Client: The target is a DUF3861 domain-containing protein from Aeromonadaceae: MRGHQYRITIEALADDAPPARTFTATCHDELLGLLERVGTRAPLTADESAAMLTGLKLLGEVAMNHRREAPFSELHPHLGAFIMALKGKARASRDSDAQPE

The starting nanobody, numbered sequentially, is: QVQLVESGGGSVQAGGSLRLSCAASGTGIRIGFWGWFRQAPGKEREGVAALFSESGSTYYADSVKGRFTVSLDNAKNTVYLQMNSLKPEDTALYYCAAVPEDRSPVSLLFGYAYWGQGTQVTVSA

In silico complex, binder last:
Amino acid sequence: MRGHQYRITIEALADDAPPARTFTATCHDELLGLLERVGTRAPLTADESAAMLTGLKLLGEVAMNHRREAPFSELHPHLGAFIMALKGKARASRDSDAQPE
Amino acid sequence: QVQLVESGGGSVQAGGSLRLSCAASGTGIRIGFWGWFRQAPGKEREGVAALFSESGSTYYADSVKGRFTVSLDNAKNTVYLQMNSLKPEDTALYYCAAVPEDRSPVSLLFGYAYWGQGTQVTVSA
Repeated sequence: MRGHQYRITIEALADDAPPARTFTATCHDELLGLLERVGTRAPLTADESAAMLTGLKLLGEVAMNHRREAPFSELHPHLGAFIMALKGKARASRDSDAQPE
Repeated sequence: QVQLVESGGGSVQAGGSLRLSCAASGTGIRIGFWGWFRQAPGKEREGVAALFSESGSTYYADSVKGRFTVSLDNAKNTVYLQMNSLKPEDTALYYCAAVPEDRSPVSLLFGYAYWGQGTQVTVSA
């Protein structure tokens, strides 16, 4: 699978904050499409959903790349359990589990 | 490209058992996450069970917990669904689904990448 590359910039909103920090990330899935397609997940707000999905995807990519090394080996199965719990709460949803053909 | 082929469907009386199989074939990619889904006529497709290959972790829908067991034969690249104490409401077309092993579990939020064509299970009262 080809990767999707992003420039990620974190800019603090407070006065006199440090300069914005920028880094690059590569993801197996298209992140902007993920945010759009999965959208807001109750009971979370739109901003909480975006933060959660972005954080999960970025952490998941790093954890996957190091899944056999501590401490990421300890995290990796718990990410799976968390994702399955999220999907279980939306068990009637058709968005992510629809038959592709 | 991965191909999934289900087998083992059929007709049974309520209380009976069936074992479904799903074999993955194709070039160069091993499966990281397996799923079983089902769709009854006129109903939405629902997840039934999942298995993560590396950890061996399994997950089940509440409606089948205790009755169905998912297992993996890594050497044959084949996942199984043992269905015991079958009920008429288990009647459905059962699908196998898969995600390659190079994907994080977070990728399951997009759904499964590969799908089989399904095998019919019919449970008579």

Consultant: The structures and binding changes I describe are all a model's predictions for each variant, not measurements.

Client: What does Glu54→Asp do in the nanobody's CDR2?

Consultant: It is predicted to be neutral. Glu54 forms salt bridges with the target's Arg67 and Arg68, while the shorter Asp only grazes the target's His76. Those bridges seem to add little here, and the starting design remains the running best.

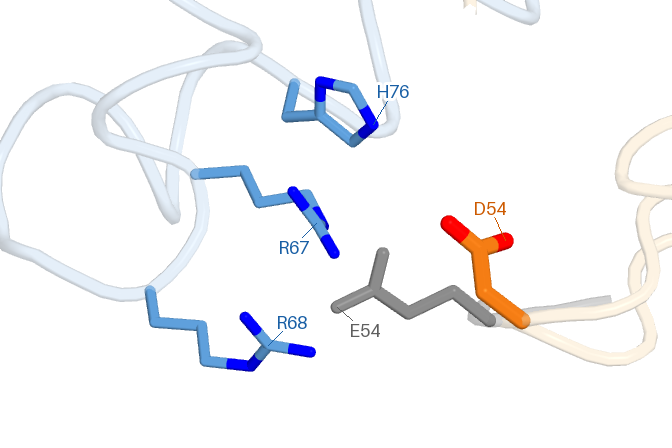
Glu54→Asp with target Arg67, Arg68 and His76; in close-ups the old side chain is gray, the new one orange and the target's residues blue. These views use one predicted model apiece and draw its polar contacts as dashes; the discussion ignores those that don't recur across predictions.

Client: What about Arg103→Ser with Tyr112→Phe, both in CDR3?

Consultant: Predicted affinity decreases. Arg103 lies against the target's His28 and pairs with its Asp29, whereas Tyr112 only brushes target Ser96 and Asp97. The mutant has no reliable modelled placement. Losing the salt bridge is a plausible cause, but the two replacements cannot be separated.

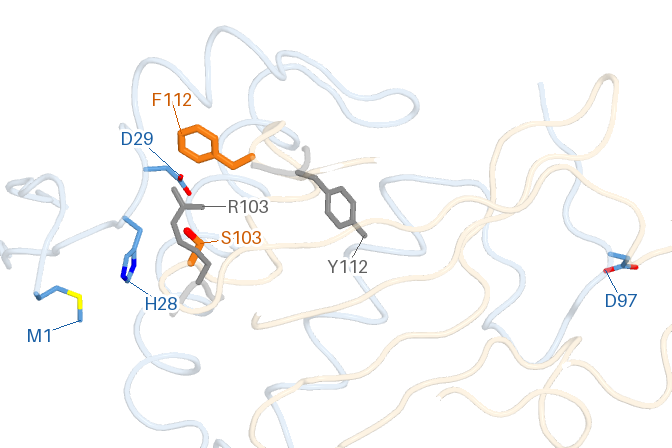
Arg103→Ser and Tyr112→Phe with target His28, Asp29 and Asp97.

Client: And Asp102→Trp in the same loop?

Consultant: It scores below the running best. Asp102 makes only slight contact with the target's His28 and Met64. The tryptophan's position is uncertain, so the contacts don't explain the drop; its bulk may disturb the loop.

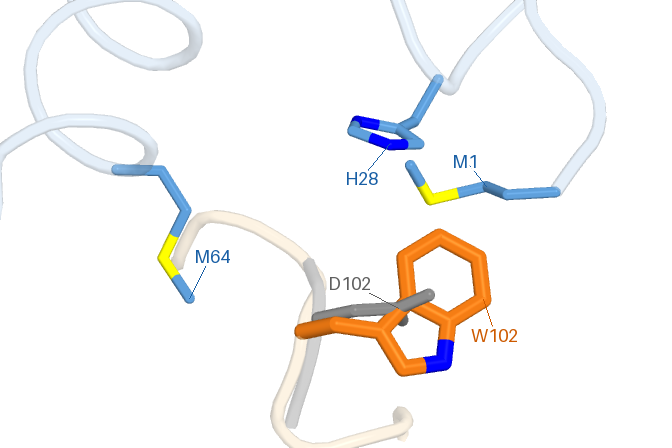
Asp102→Trp with target Met1, His28 and Met64.

Client: How does Ser104→Arg fare?

Consultant: Predicted binding is weaker. This CDR3 serine rests against Gly60 and Met64 on a target helix, and the mutant yields no dependable structure. A long, positive side chain may fit poorly so near the target's Lys57.

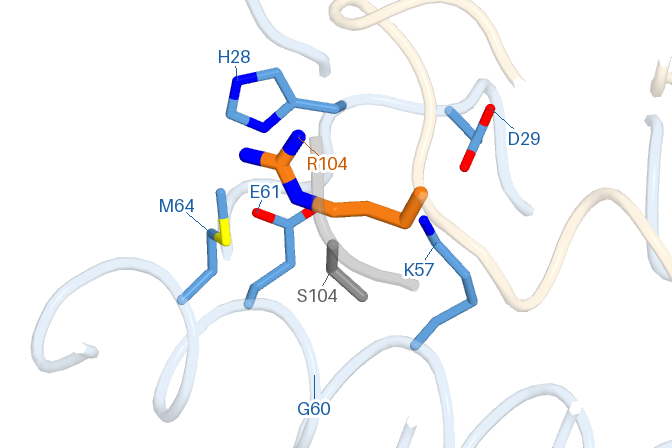
Ser104→Arg with target Lys57, Gly60, Glu61 and Met64.

Client: What happens with Val106→Tyr?

Consultant: That is predicted to be deleterious. Val106, in CDR3, nestles among the target's Leu56, Lys57 and Ile83. The mutant cannot be placed with confidence, but I suspect that a site suited to a compact hydrophobic group lacks room for an aromatic ring.

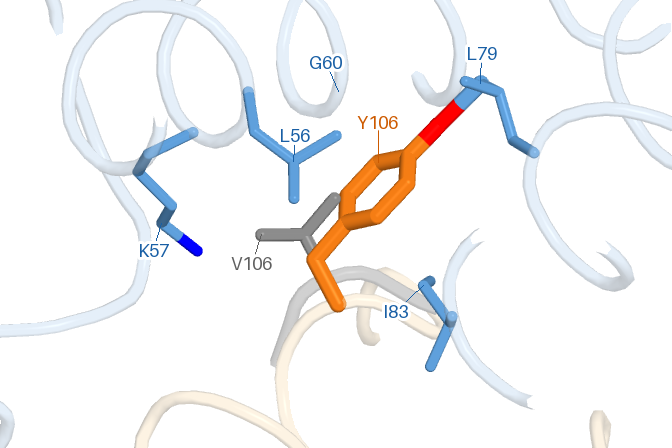
Val106→Tyr with target Leu56, Lys57, Leu79 and Ile83.

Client: And Ser107→Lys together with Leu109→Lys?

Consultant: Predicted affinity falls sharply. In CDR3, Ser107 hydrogen-bonds to the target's Asp29 and Lys57, and Leu109 leans on its Ile83. No trustworthy arrangement emerges for the mutant. One lysine could repel Lys57 and the other could put charge against a hydrophobic surface; either or both may be responsible.

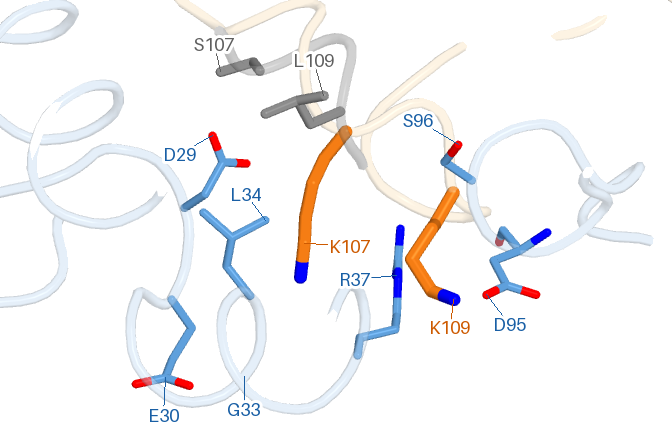
Ser107→Lys and Leu109→Lys, laid onto the earlier design's pose, with target Asp29, Glu30, Leu34 and Arg37.

Client: What does Ser104→Asp do?

Consultant: Predicted affinity increases, making this the running best. Asp keeps serine's contacts with target Gly60 and Met64 and adds a salt bridge to Lys57, which apparently outweighs having the target's negative Glu61 nearby. That fits arginine's poor showing here. Elsewhere, the nanobody's Phe33 gains contact with target Gly80, and its Arg45 with target Lys87.

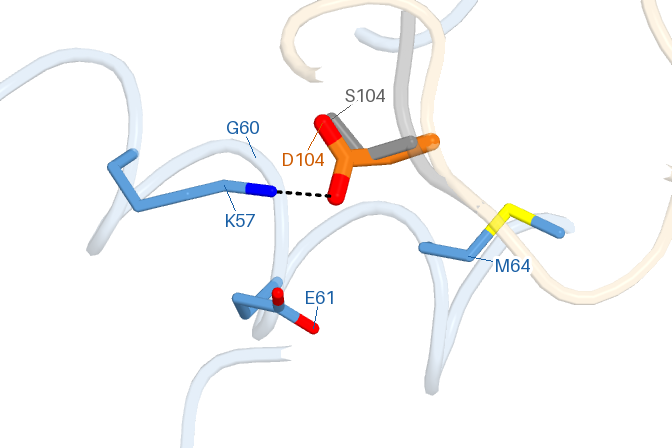
Ser104→Asp with target Lys57, Gly60, Glu61 and Met64.

Client: On that background, what about Glu54→Asp with Pro105→Glu?

Consultant: The pair ranks better, and both are carried forward. In CDR3, Pro105 touches the target's Gly80, whereas Glu reaches His76 and Leu79, packing against both and hydrogen-bonding to the histidine. Asp54 keeps the bridge to target Arg67 but loses Arg68. The nanobody's Val106 also picks up Leu79, while its Phe52 leaves target Pro77. Since Asp54 alone was predicted to be neutral earlier, Glu105 is the likelier contributor.

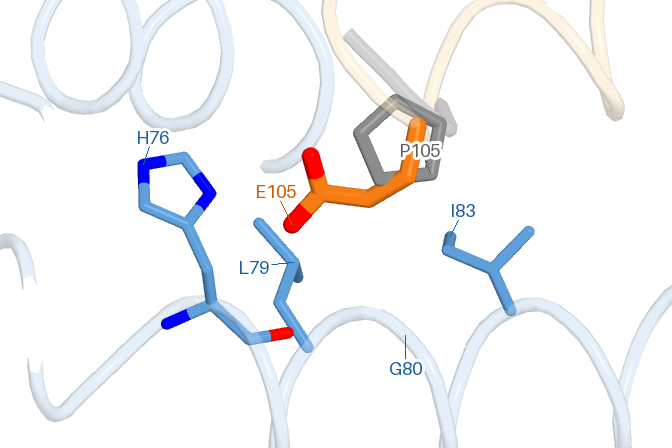
Pro105→Glu with target His76, Leu79, Gly80 and Ile83.

Client: How about Tyr112→Gly?

Consultant: It is predicted to be beneficial and joins the running best. By now Tyr112 lies against the target's Asp29, which glycine hardly reaches. Reduced contact doesn't itself explain a gain. Removing the ring may relieve crowding, or glycine may let CDR3 bend more comfortably.

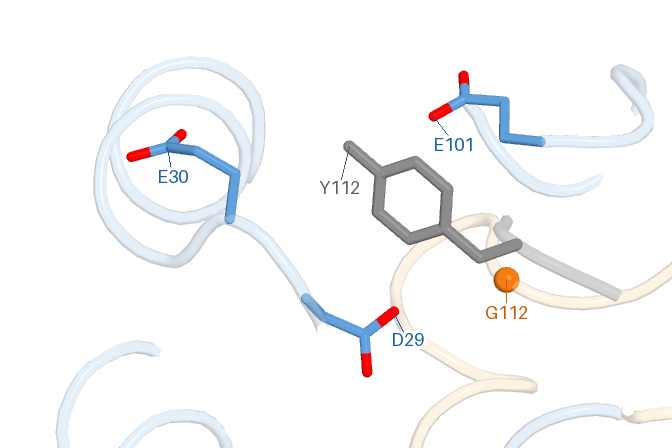
Tyr112→Gly with target Asp29, Glu30 and Glu101.

Client: What is the effect of Leu109→Pro?

Consultant: Predicted binding is much weaker. Leu109 packs against the target's Ile83, Leu86 and Lys87, and proline keeps only the first two. The nanobody shifts: Phe110 gains target Leu56, but framework Phe37 loses contact with Lys87, and Arg45 loses its hydrogen bond to that residue's backbone. Proline's short, rigid ring probably reshapes the loop, with effects reaching the framework.

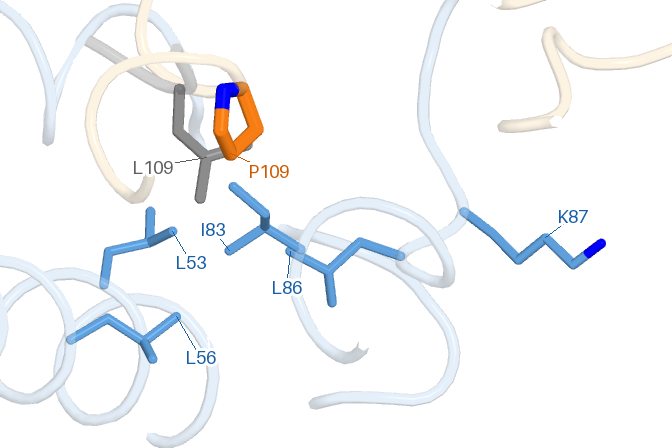
Leu109→Pro with target Ile83, Leu86 and Lys87.

Client: And the reversal Glu105→Pro?

Consultant: It ranks worse than the running best. Proline returns to the target's Gly80, giving up the hydrogen bond to His76 and the packing on His76 and Leu79. This isolates position 105 and supports glutamate's part in the earlier paired gain, so Glu105 stays.

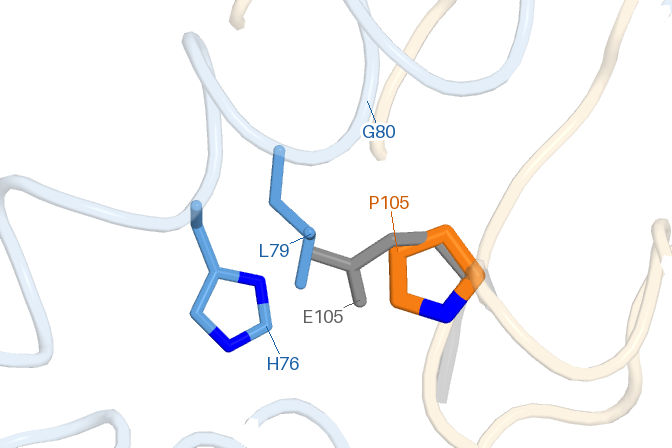
Glu105→Pro with target His76, Leu79 and Gly80.

Client: What about Leu108→Met in CDR3?

Consultant: Predicted affinity is essentially unchanged. Both residues lie against the target's Ile83 and Lys87, suggesting that either medium-sized hydrophobic side chain serves. The running best keeps leucine.

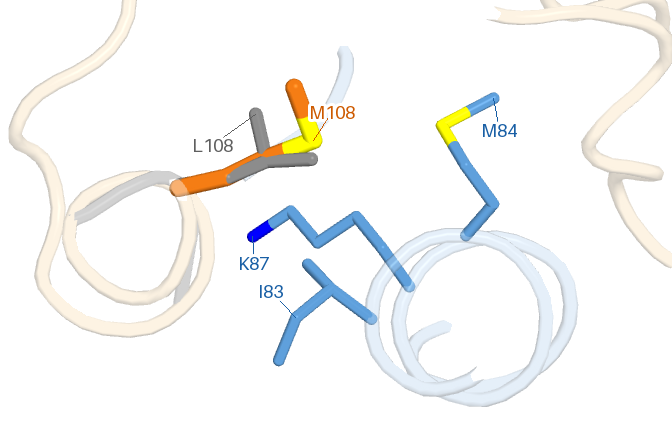
Leu108→Met with target Ile83, Met84 and Lys87.

Client: How does Asp104→Glu compare?

Consultant: It scores far below the running best. The salt bridge to target Lys57 survives, as does contact with Gly60 and Met64, but the longer acid now presses against Glu61 and approaches Asp29, both negative. The nanobody's Val106 loses target Lys57 and Leu79, although Phe52 regains Pro77. I infer that the extra carbon brings repulsion and unsettles the loop, so length matters as well as charge.

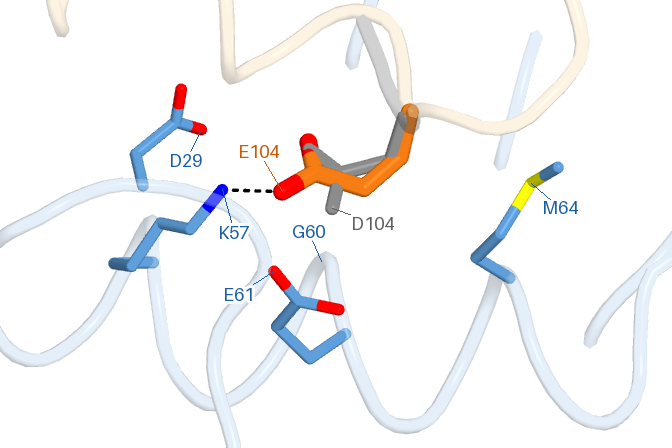
Asp104→Glu with target Asp29, Lys57, Glu61 and Met64.

Client: And Glu101→Asp in the nanobody's CDR3?

Consultant: It ranks about level and is not kept. Either acid only skims the target's Met64, so shortening the side chain changes little at the interface.

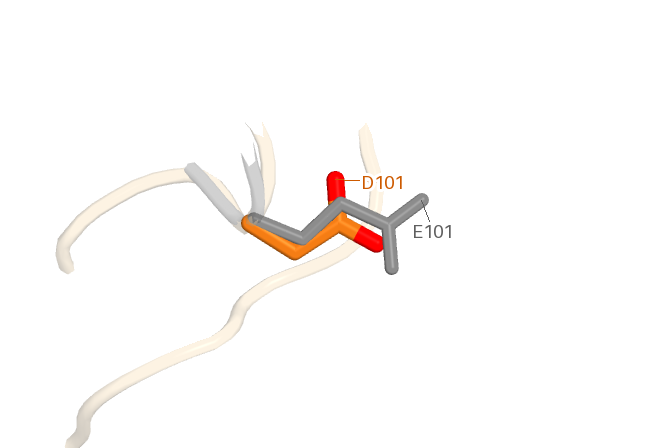
The nanobody's Glu101→Asp, with no target residue close enough to be drawn.

Client: What happens with Phe110→Asn and Ala113→Gly?

Consultant: This CDR3 pair is predicted to be deleterious. Phe110 spreads across the target's Asp29, Leu31, Leu34, Leu53 and Lys57. Asn retains only Asp29 and Leu34, adding a backbone hydrogen bond with target Arg37. The nanobody's Asp102 also loses its backbone hydrogen bond with target His28. Neither residue at 113 contacts the target consistently. Uncovering the leucine patch is the likelier cause, though glycine could also loosen the loop.

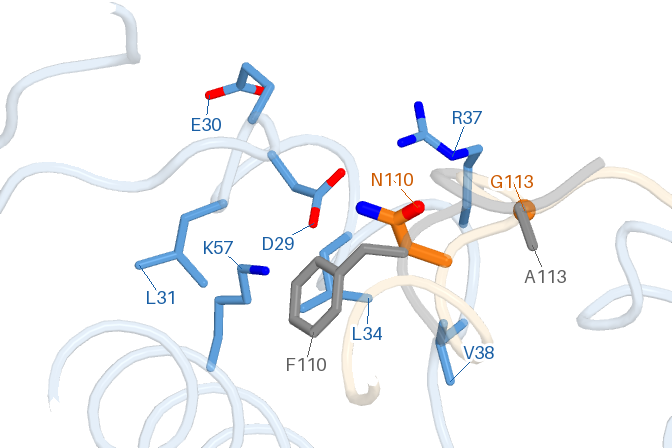
Phe110→Asn and Ala113→Gly with target Asp29, Leu31, Leu34 and Arg37.

Client: What does Glu101→Pro do in the nanobody?

Consultant: Predicted affinity decreases. Proline, like glutamate, scarcely meets the target's Met64, so the contacts offer no explanation. Since Asp is tolerated, the cost may lie in proline's backbone constraint or in the lost charge.

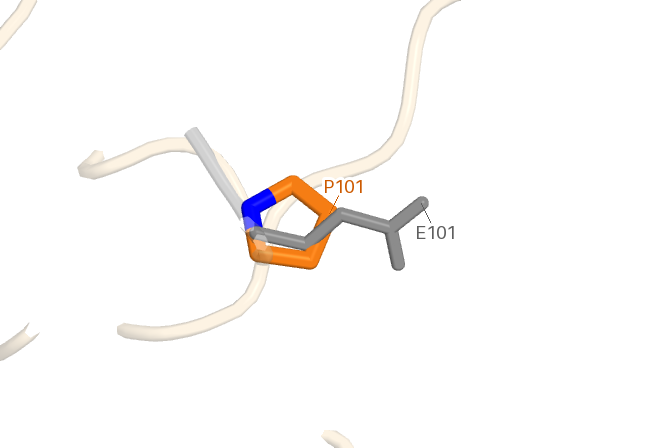
The nanobody's Glu101→Pro, with no target residue near enough to be shown.

Client: Which design is best overall?

Consultant: The one carrying Glu54→Asp, Ser104→Asp, Pro105→Glu and Tyr112→Gly. It ranks far better than the start, with a confidently predicted interface.

Its sequence is: QVQLVESGGGSVQAGGSLRLSCAASGTGIRIGFWGWFRQAPGKEREGVAALFSDSGSTYYADSVKGRFTVSLDNAKNTVYLQMNSLKPEDTALYYCAAVPEDRDEVSLLFGGAYWGQGTQVTVSA

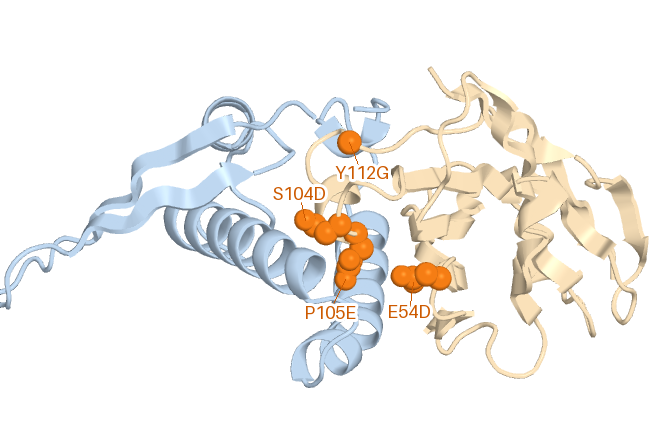
The whole final complex, with the target pale blue, the binder pale orange and the side chains that differ from the start as orange spheres.

Client: So what does this target want from a binder?

Consultant: The predictions favor a CDR3 that combines hydrophobic packing with precisely placed polar groups. Position 104 suits a short acid that pairs with target Lys57 without crowding Glu61, and 105 suits a glutamate reaching His76. A compact valine at 106, leucine or methionine at 108 and leucine at 109 surround the target's Ile83, while Phe110 covers its Leu31, Leu34 and Leu53. Arg103 and Ser107 engage target Asp29, though these two and Phe110 were only replaced alongside other residues. Glycine is preferred to tyrosine at 112, and either acid serves at 54 and 101.

Outside CDR3, the nanobody's Phe33, Phe37, Ala50, Phe52 and Tyr59 line the target helix around Gly80 and Met84, and Arg45 and Trp115 meet Lys87, although none was varied.

The predictions argue against bulky aromatics at 102 and 106, long side chains of either charge at 104, proline at 101, 105 or 109, and lysines at 107 and 109 together.